Fitting a minibinder to an eL8-family ribosomal protein

How can a binder cover a nonpolar patch that is bordered by charges? Burying leucine and phenylalanine is favorable, but taking water away from lysine or arginine is costly unless they find new partners. This is the problem posed by our target, a ribosomal protein eL8/eL30/eS12/Gadd45 domain-containing protein from Eubacteriales. Nothing here comes from a binding experiment: the structures are computed and every effect is a prediction.

Target sequence: MKKALGLLGLAKRAGRVSSGESACKEAIRFGSSYLILLAKDASANTKKNITDSCSFYDVPYAEIADKETLGGAIGNFYNAVVSVNDEGFAKGILNHIQANIKEGE

Starting binder, 81 residues: MSELEEAIEEQIKLIFDIAEHAGKSSLKDIDEFREFFNELVEMFIEDYVDDPEEAEEVREIFESYFEKMAKIFLERLEELQ

Folding the sequences together gives this model.
């Protein structure tokens, strides 16, 4: 998780992150999104709205951290959802999420 | 080509792409680009390389590209003035 959030922060600095429900849905719809990250404490409505879009446009998603931690990784106060808009960063972030799952996250 | 060599090539391509699109980034000068570059390289090494001697060889590979990457970054940043 720590390394996945570190990569997310670098992706933000590289200009490869959208944040917030509206911007993330736009990124999904326009084909810019390679990975959606949802805070585990995001509202049920936000999760459903975002995951429906992900399913329709075939964009992978994962639940990670909480809103405060997710937002903090990209320099914001809170974020329920962020979009990773680069394939390389998305692959690296997903690999670290999967490694954390294997270690009992 | 080994999995490490392929991973290095992919990472180099990523950094060149970021330099080519400097205007999309929040990186505003060469010092910030250097810090960004160093952070990416160290995270890569933590993930892919256990042996300290091999880690140093990998750092040297990335460093050999830094001057070209930085030149591109600065050129693209200046074009957006």
């Amino acid at each position: 998780m720590k390394k996945a959030l570190g990569l997310l922060g670098l992706a933000k600095r590289a200009g490869r992150v959208s944040s917030g429900e509206s911007a993330c849905k736009e990124a999904i719809r326009f084909g810019s999104s390679y990975l959606i990250l949802l805070a585990k404490d995001a509202s049920a409505n936000t999760k459903k709205n975002i995951t429906d879009s992900c399913s329709f446009y075939d964009v992978p998603y994962a639940e990670i951290a909480d809103k405060e931690t997710l937002g903090g990784a990209i320099g914001n106060f809170y974020n329920a959802v962020v979009s990773v808009n680069d394939e390389g960063f998305a692959k690296g972030i997903l690999n670290h999420i999967q490694a954390n799952i294997k270690e009992g996250e | 080509m080994s999995e490490l060599e392929e991973a290095i090539e992919e990472q180099i391509k990523l950094i060149f792409d970021i330099a080519e699109h400097a205007g999309k980034s929040s990186l505003k000068d060469i010092d910030e680009f250097r810090e960004f570059f160093n952070e990416l390289v160290e995270m890569f090494i933590e993930d892919y390389v256990d042996d300290p001697e091999e880690a140093e060889e990998v750092r040297e590979i990335f460093e050999s590209y830094f001057e070209k990457m930085a030149k591109i970054f600065l050129e693209r940043l200046e074009e957006l003035q």

The target presents K3, G6, L7, L10, K12, R13, A14, F89 and H96 on helices, and G15, R16 and D86 on loops. The binder meets them with two helices and the loop between. Every change is made in the binder, and each mutant is built from and compared with the best design so far, initially the starting one.

1. What do K24P and F36I do together? K24, in the first helix, lies near the like charge of target R16, while F36, in the second, rests on target L10, R13 and A14. Computed binding goes down sharply, and no reliable complex emerges. Proline may disturb the helix end, and β-branched isoleucine may fit poorly where the ring lay, but the two effects cannot be separated.

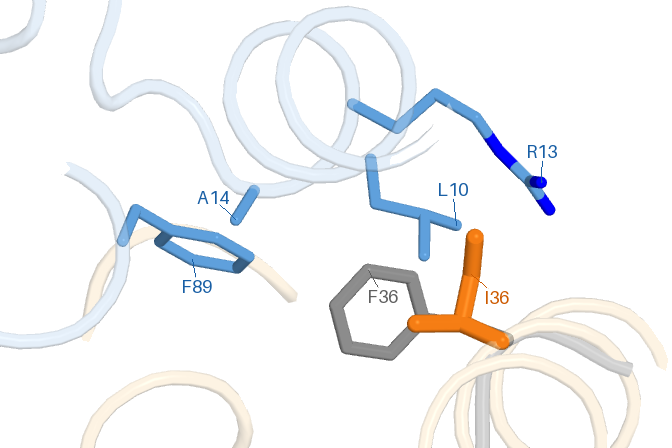
F36I near target L10, R13, A14 and F89, overlaid on the earlier pose, with the old side chain gray, the new one orange and target residues blue. In every panel, a dashed line is a polar contact in that particular model; the discussion ignores those that don't recur across predictions.

2. How does the second helix respond to L40M and M43F? L40 sits against target L10 and F89, and M43 against target K3, G6 and L7. The mutant is predicted to bind more tightly and becomes the best design so far. M40 keeps the leucine's partners, while F43 adds target L10 to its own. A broad ring plausibly suits the flat surface at glycine, though either change could be responsible.

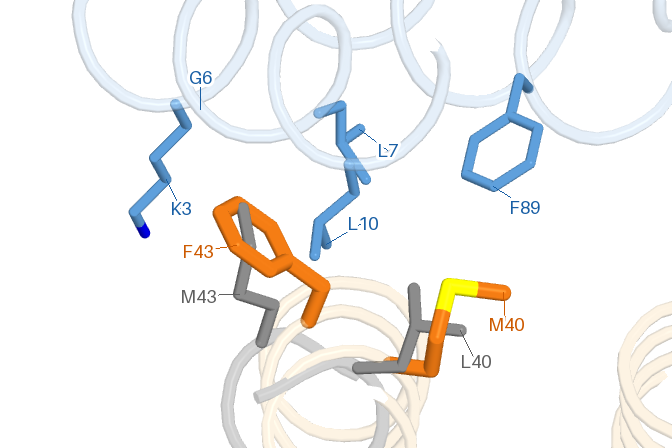
M43F and L40M beside target K3, G6, L7, L10 and F89.

3. What follows from K24F, F36I, E39D and D47A? K24 and F36 sit as before, E39 lies on target L10 and forms a salt bridge with R13, and D47 hydrogen-bonds to target H96. Predicted affinity is far lower, with no dependable placement of the binder. Shortening E39 and removing the carboxylate at 47 could cost polar contacts. F36I also appeared in mutant 1, which makes it a suspect without isolating it.

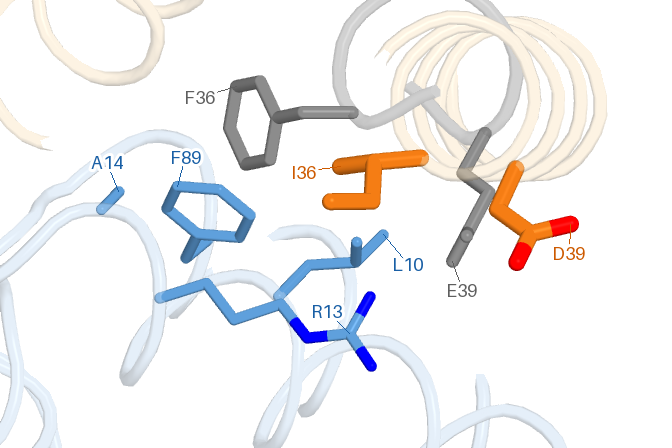
F36I and E39D with target L10, R13, A14 and F89.

4. Do K13D and D17S matter in the first helix? Binder K13 has no steady partner on the target, and D17 forms a salt bridge with target R16. The pair is predicted to be neutral and is not kept. The binder's D13 also stays out of contact, while S17 hydrogen-bonds to R16, apparently an adequate substitute for the charge pair.

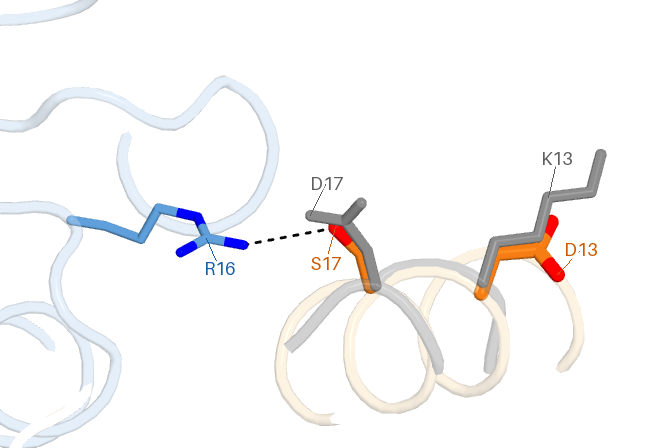
D17S and K13D with target R16.

5. What about M40Y with D47S? M40 contacts target L10 and F89, and D47 bonds to target H96. The predicted effect is negative. Y40 keeps F89 but loses L10, S47 only grazes target K3 and H96, and binder F43 now leans on H96. The rigid tyrosine may fit less well than methionine, or the lost hydrogen bond may be the cost.

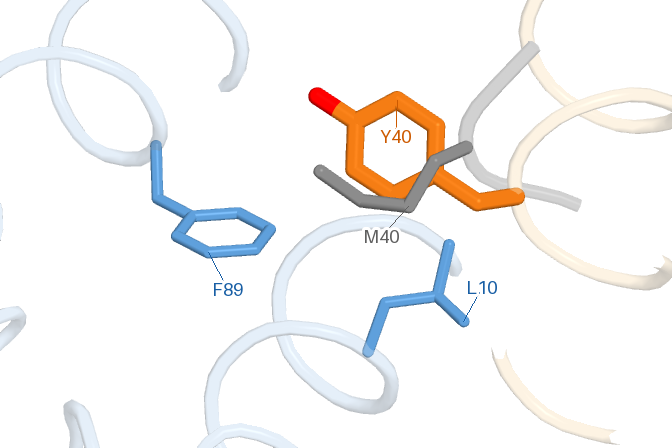
M40Y next to target L10 and F89.

6. How do D17E, I18V, S25Q and E35M fare? D17 pairs with target R16, I18 lies on target A14 and F89, loop residue S25 rests on A14, and E35 brushes target R13. Computed binding drops steeply. E17 trades the salt bridge for a backbone hydrogen bond and approaches the like charge of target D86. V18 keeps its partners, Q25 leaves A14 and skims target G15, and M35 makes no lasting contact. Repulsion and looser packing around A14 may outweigh new contacts from binder L27 to target R13 and binder D47 to target K3.

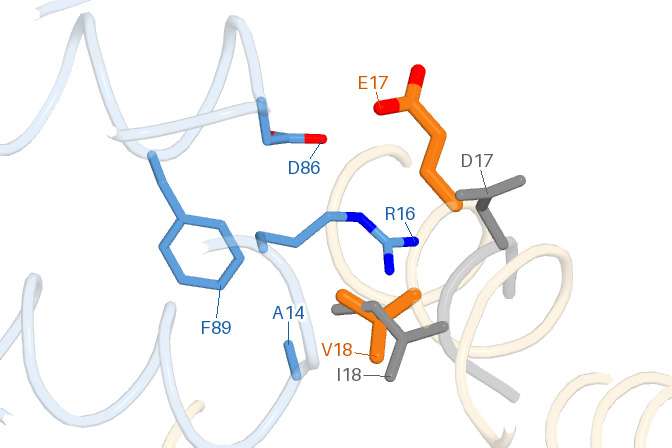
I18V and D17E among target A14, R16, D86 and F89.

7. What is the effect of S26T and F36L? S26, in the loop, hydrogen-bonds to the backbone of target R13, and F36 covers target L10, R13 and A14. Predicted affinity is essentially unchanged, so neither is adopted here. T26 keeps the bonds and adds packing against R13, while L36 loses A14. A small gain may offset a small loss.

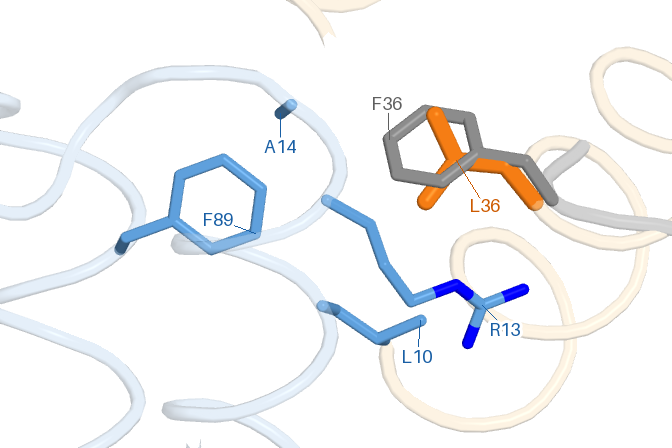
F36L with target L10, R13, A14 and F89.

8. What if S26T and F36L come with E6K and H21D? Both additions are in the first helix, where E6 has no steady target contact and H21 just reaches target R16. This set is predicted to be beneficial, and all four changes are carried forward. D21 forms a salt bridge with R16 as D17 loses its own. Binder K6 stays clear, T26 holds target R13, and L36 touches its neighbors only lightly. Comparison with mutant 7 points to the added pair, most plausibly the new acid facing R16.

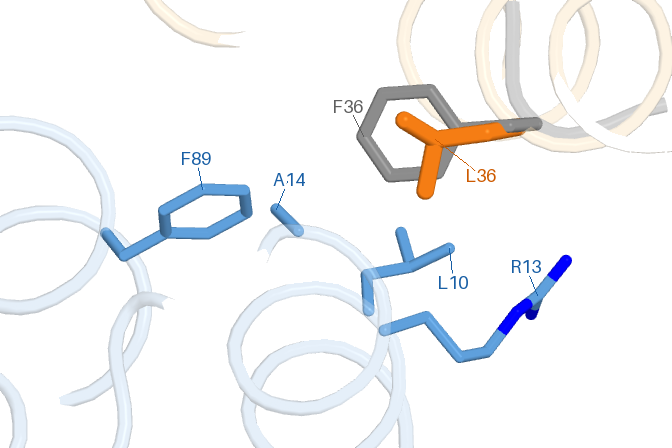
F36L in this mutant, beside target L10, R13, A14 and F89.

9. What comes of K24A, L27V, E39F and D47N? K24 grazes target G15 and R16, and loop residue L27 grazes target R13. E39 lies on target L10 and pairs with R13, and D47 bonds to target H96. The predicted effect is strongly negative, and the binder's position becomes uncertain. Phenylalanine cannot balance an arginine's charge as E39 did, which is one possible cause among the four changes.

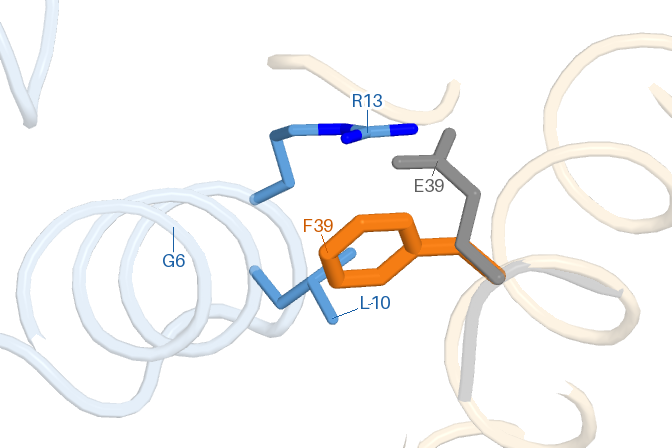
E39F near target G6, L10 and R13, overlaid on the earlier pose.

10. How does the interface take D21N, T26D, M40L and F43M? D21 pairs with target R16, T26 holds target R13, M40 rests on target F89, and F43 spans target K3, G6, L7 and L10. The mutant is predicted to bind much more weakly. N21 hardly reaches R16, and M43 gives up G6 and L10, although L40 picks up L10. Salt bridges form from binder D26, D17 and E35 to target K12, R16 and R13, respectively, with D17 also near target D86. They apparently cannot make up for undoing changes from mutants 2 and 8.

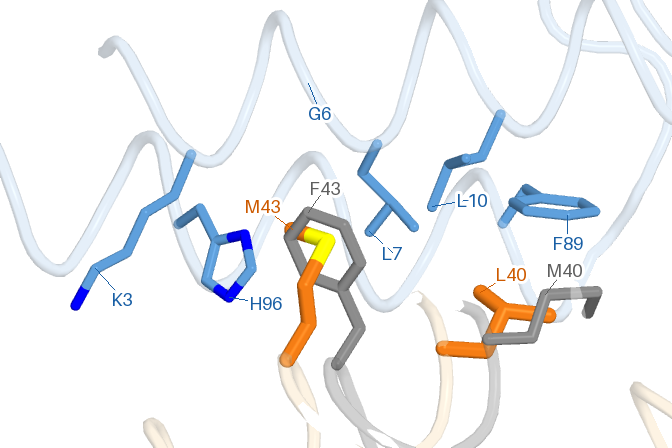
F43M and M40L with target K3, G6, L7, L10, F89 and H96.

11. What happens with I18A, L36A, E39D and E46D? I18 covers target A14 and F89, and L36 lightly touches target L10, R13 and A14. E39 and E46, in the second helix, form salt bridges with target R13 and K3, respectively. Predicted affinity falls a long way, and no trustworthy complex is found. Every side chain gets shorter, probably leaving nonpolar gaps and acids with too little reach.

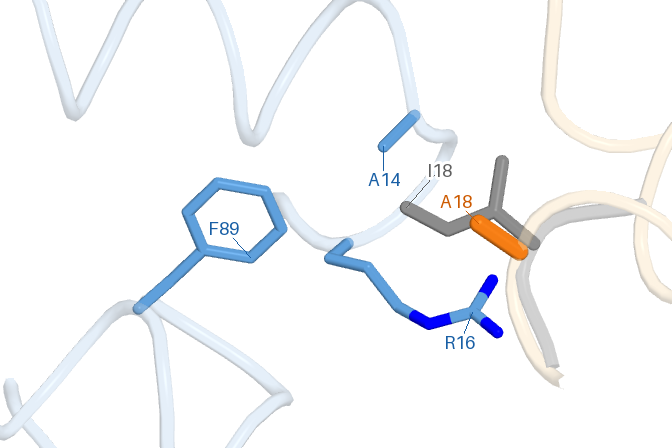
I18A near target A14, R16 and F89, overlaid on the earlier pose.

12. What do M1S, E20R, G23E and Y48H bring? Position 1 is the chain's start, 20 and 23 are in the first helix, and 48 is in the second; none steadily touches the target. Computed binding goes up, making this the best design so far. The new residues also stay off the target, though binder L36 now settles against target A14. The contacts do not explain much here. Replacing a helical glycine might steady the fold.

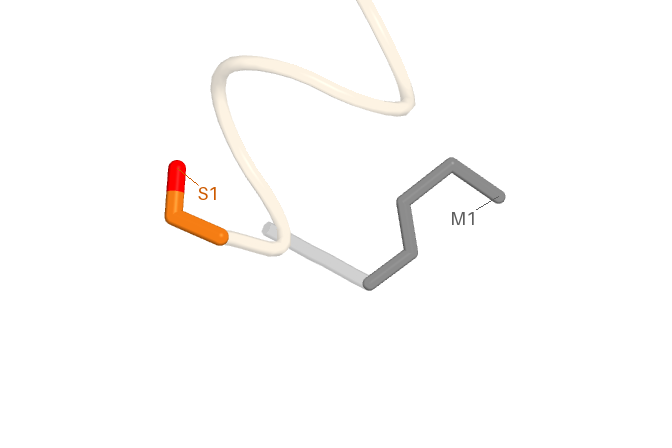
M1S, with the previous binder overlaid on the new pose and no target residue near enough to draw.

13. What is the result of E35V and L36K? E35 skims target R13, and L36 nestles against target L10, R13 and A14. The pair is predicted to be highly deleterious, leaving no credible binding arrangement. Lysine would put a positive charge on a nonpolar patch beside an arginine, just as a neighboring acid is removed.

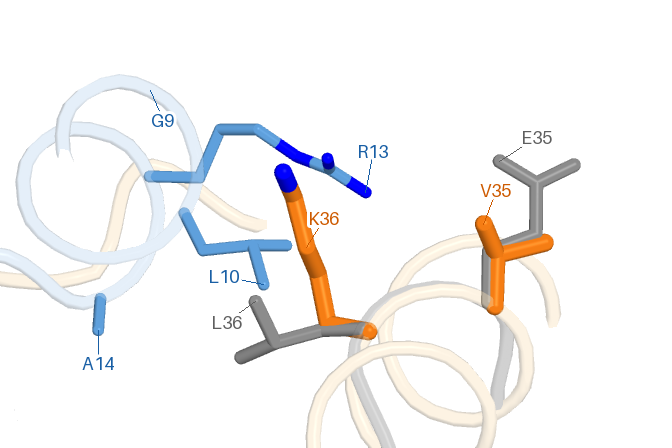
L36K and E35V near target G9, L10, R13 and A14, overlaid on the earlier pose.

14. Where do L14V, K24L, S25G and E35Q lead? Binder L14, in the first helix, lies on target D86 and F89, and S25 on target A14. K24 brushes target G15 and R16, and E35 brushes target R13. Computed binding goes down heavily. V14 loses F89 and G25 makes only glancing contacts, while L24 gains packing on G15 and Q35 still skims R13. Binder T26 stops packing against R13, and F43 lifts off target K3 and G6, suggesting that the whole interface loosens.

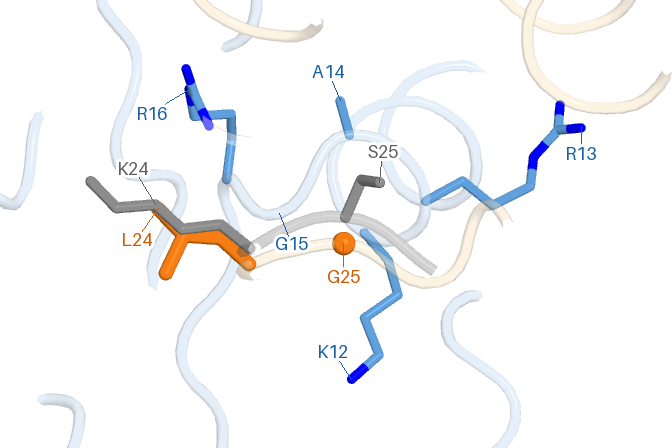
S25G and K24L along target K12, R13, A14, G15 and R16.

15. What about L14H, I18V, S25Q and T26M? Binder L14 and I18 share target F89, I18 and S25 share target A14, and T26 holds target R13. Predicted affinity is much lower. H14 hydrogen-bonds to target D86 and contacts G88 and F89, and M26 keeps the backbone bond while reaching target K12. However, V18 loses F89 and Q25 only brushes A14. I18V and S25Q were also in mutant 6, so one or both may spoil the fit around A14.

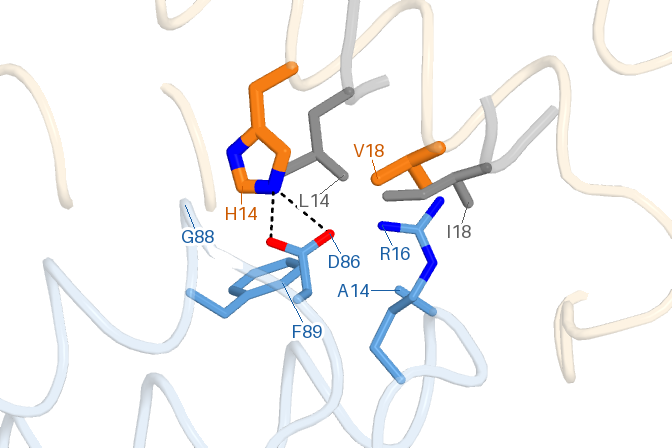
L14H and I18V with target A14, R16, D86, G88 and F89.

16. How do L14Q and L36F play out? Binder L14 contacts target D86 and F89, and L36 contacts target L10, R13 and A14. Computed binding stays about level, and the changes are left behind. Q14 exchanges its packing for a hydrogen bond to D86, F36 keeps L10 and A14, and binder M40 regains L10. Position 14 seems able to use a polar partner, at least alongside F36.

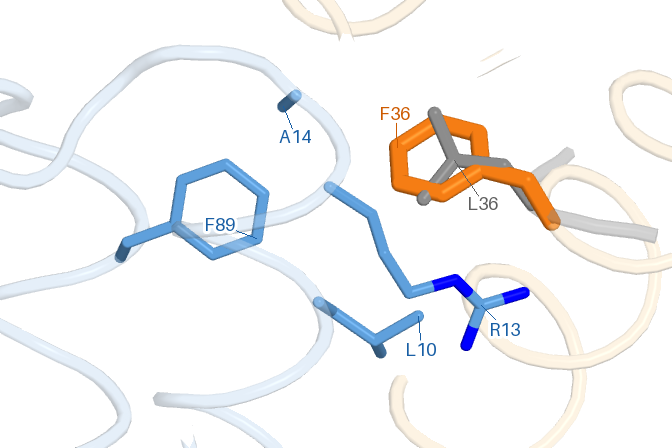
L36F against target L10, R13, A14 and F89.

17. What do Q11S, D17S, D21E and D29N do? Q11, in the first helix, and D29, in the loop, have no steady target partners. D17 grazes target R16, and D21 forms a salt bridge with it. The predicted effect is neutral, so the set is not adopted. S11 and N29 stay out of contact, E21 preserves the bridge, and S17 hydrogen-bonds to R16. Either acid appears to serve at 21.

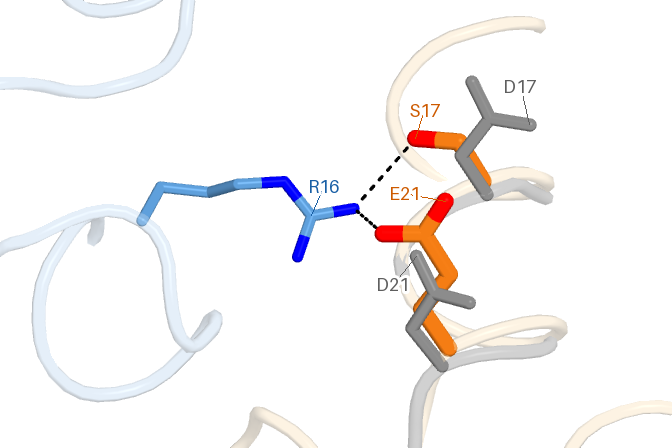
D21E and D17S beside target R16.

The best design overall is mutant 12, which also carries the changes of mutants 2 and 8. It is predicted to bind far more tightly than the starting design, with a confidently modelled interface.

Final binder: SSELEKAIEEQIKLIFDIARDAEKSTLKDIDEFRELFNEMVEFFIEDHVDDPEEAEEVREIFESYFEKMAKIFLERLEELQ

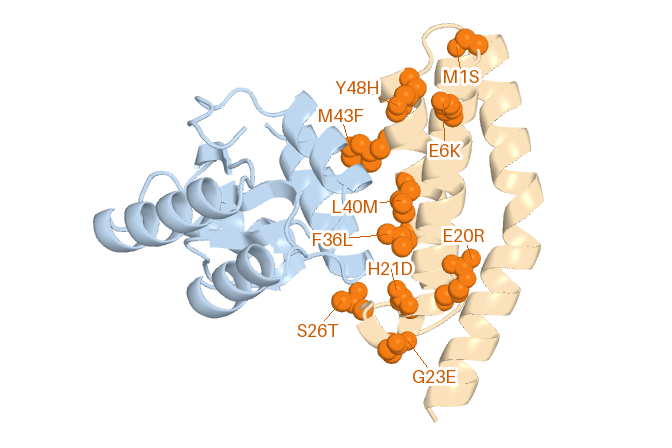
The whole final complex, with the target pale blue, the binder pale orange and side chains that differ from the start as orange spheres.

What does this target want from a binder? The predictions favor nonpolar cover for its L7, L10, A14 and F89: isoleucine at binder position 18, leucine or phenylalanine at 36, and methionine at 40 paired with phenylalanine at 43. Position 14 works with leucine, or with glutamine alongside F36. In the loop, they favor a small serine at 25 against target A14, and serine or threonine at 26 bonded to the backbone of target R13. Around the rim, they favor acids: aspartate or glutamate at 21 for target R16, glutamate at 39 for R13 and at 46 for K3, and aspartate at 47 for H96.

The predictions disfavor mutants that shrink the nonpolar contacts, put isoleucine or lysine at 36, tyrosine at 40, or glutamine or glycine at 25, or that shorten or remove the acid at 39. Since these changes always came in groups, each is a caution rather than an isolated effect. Extra salt bridges do not appear to compensate for poorer packing.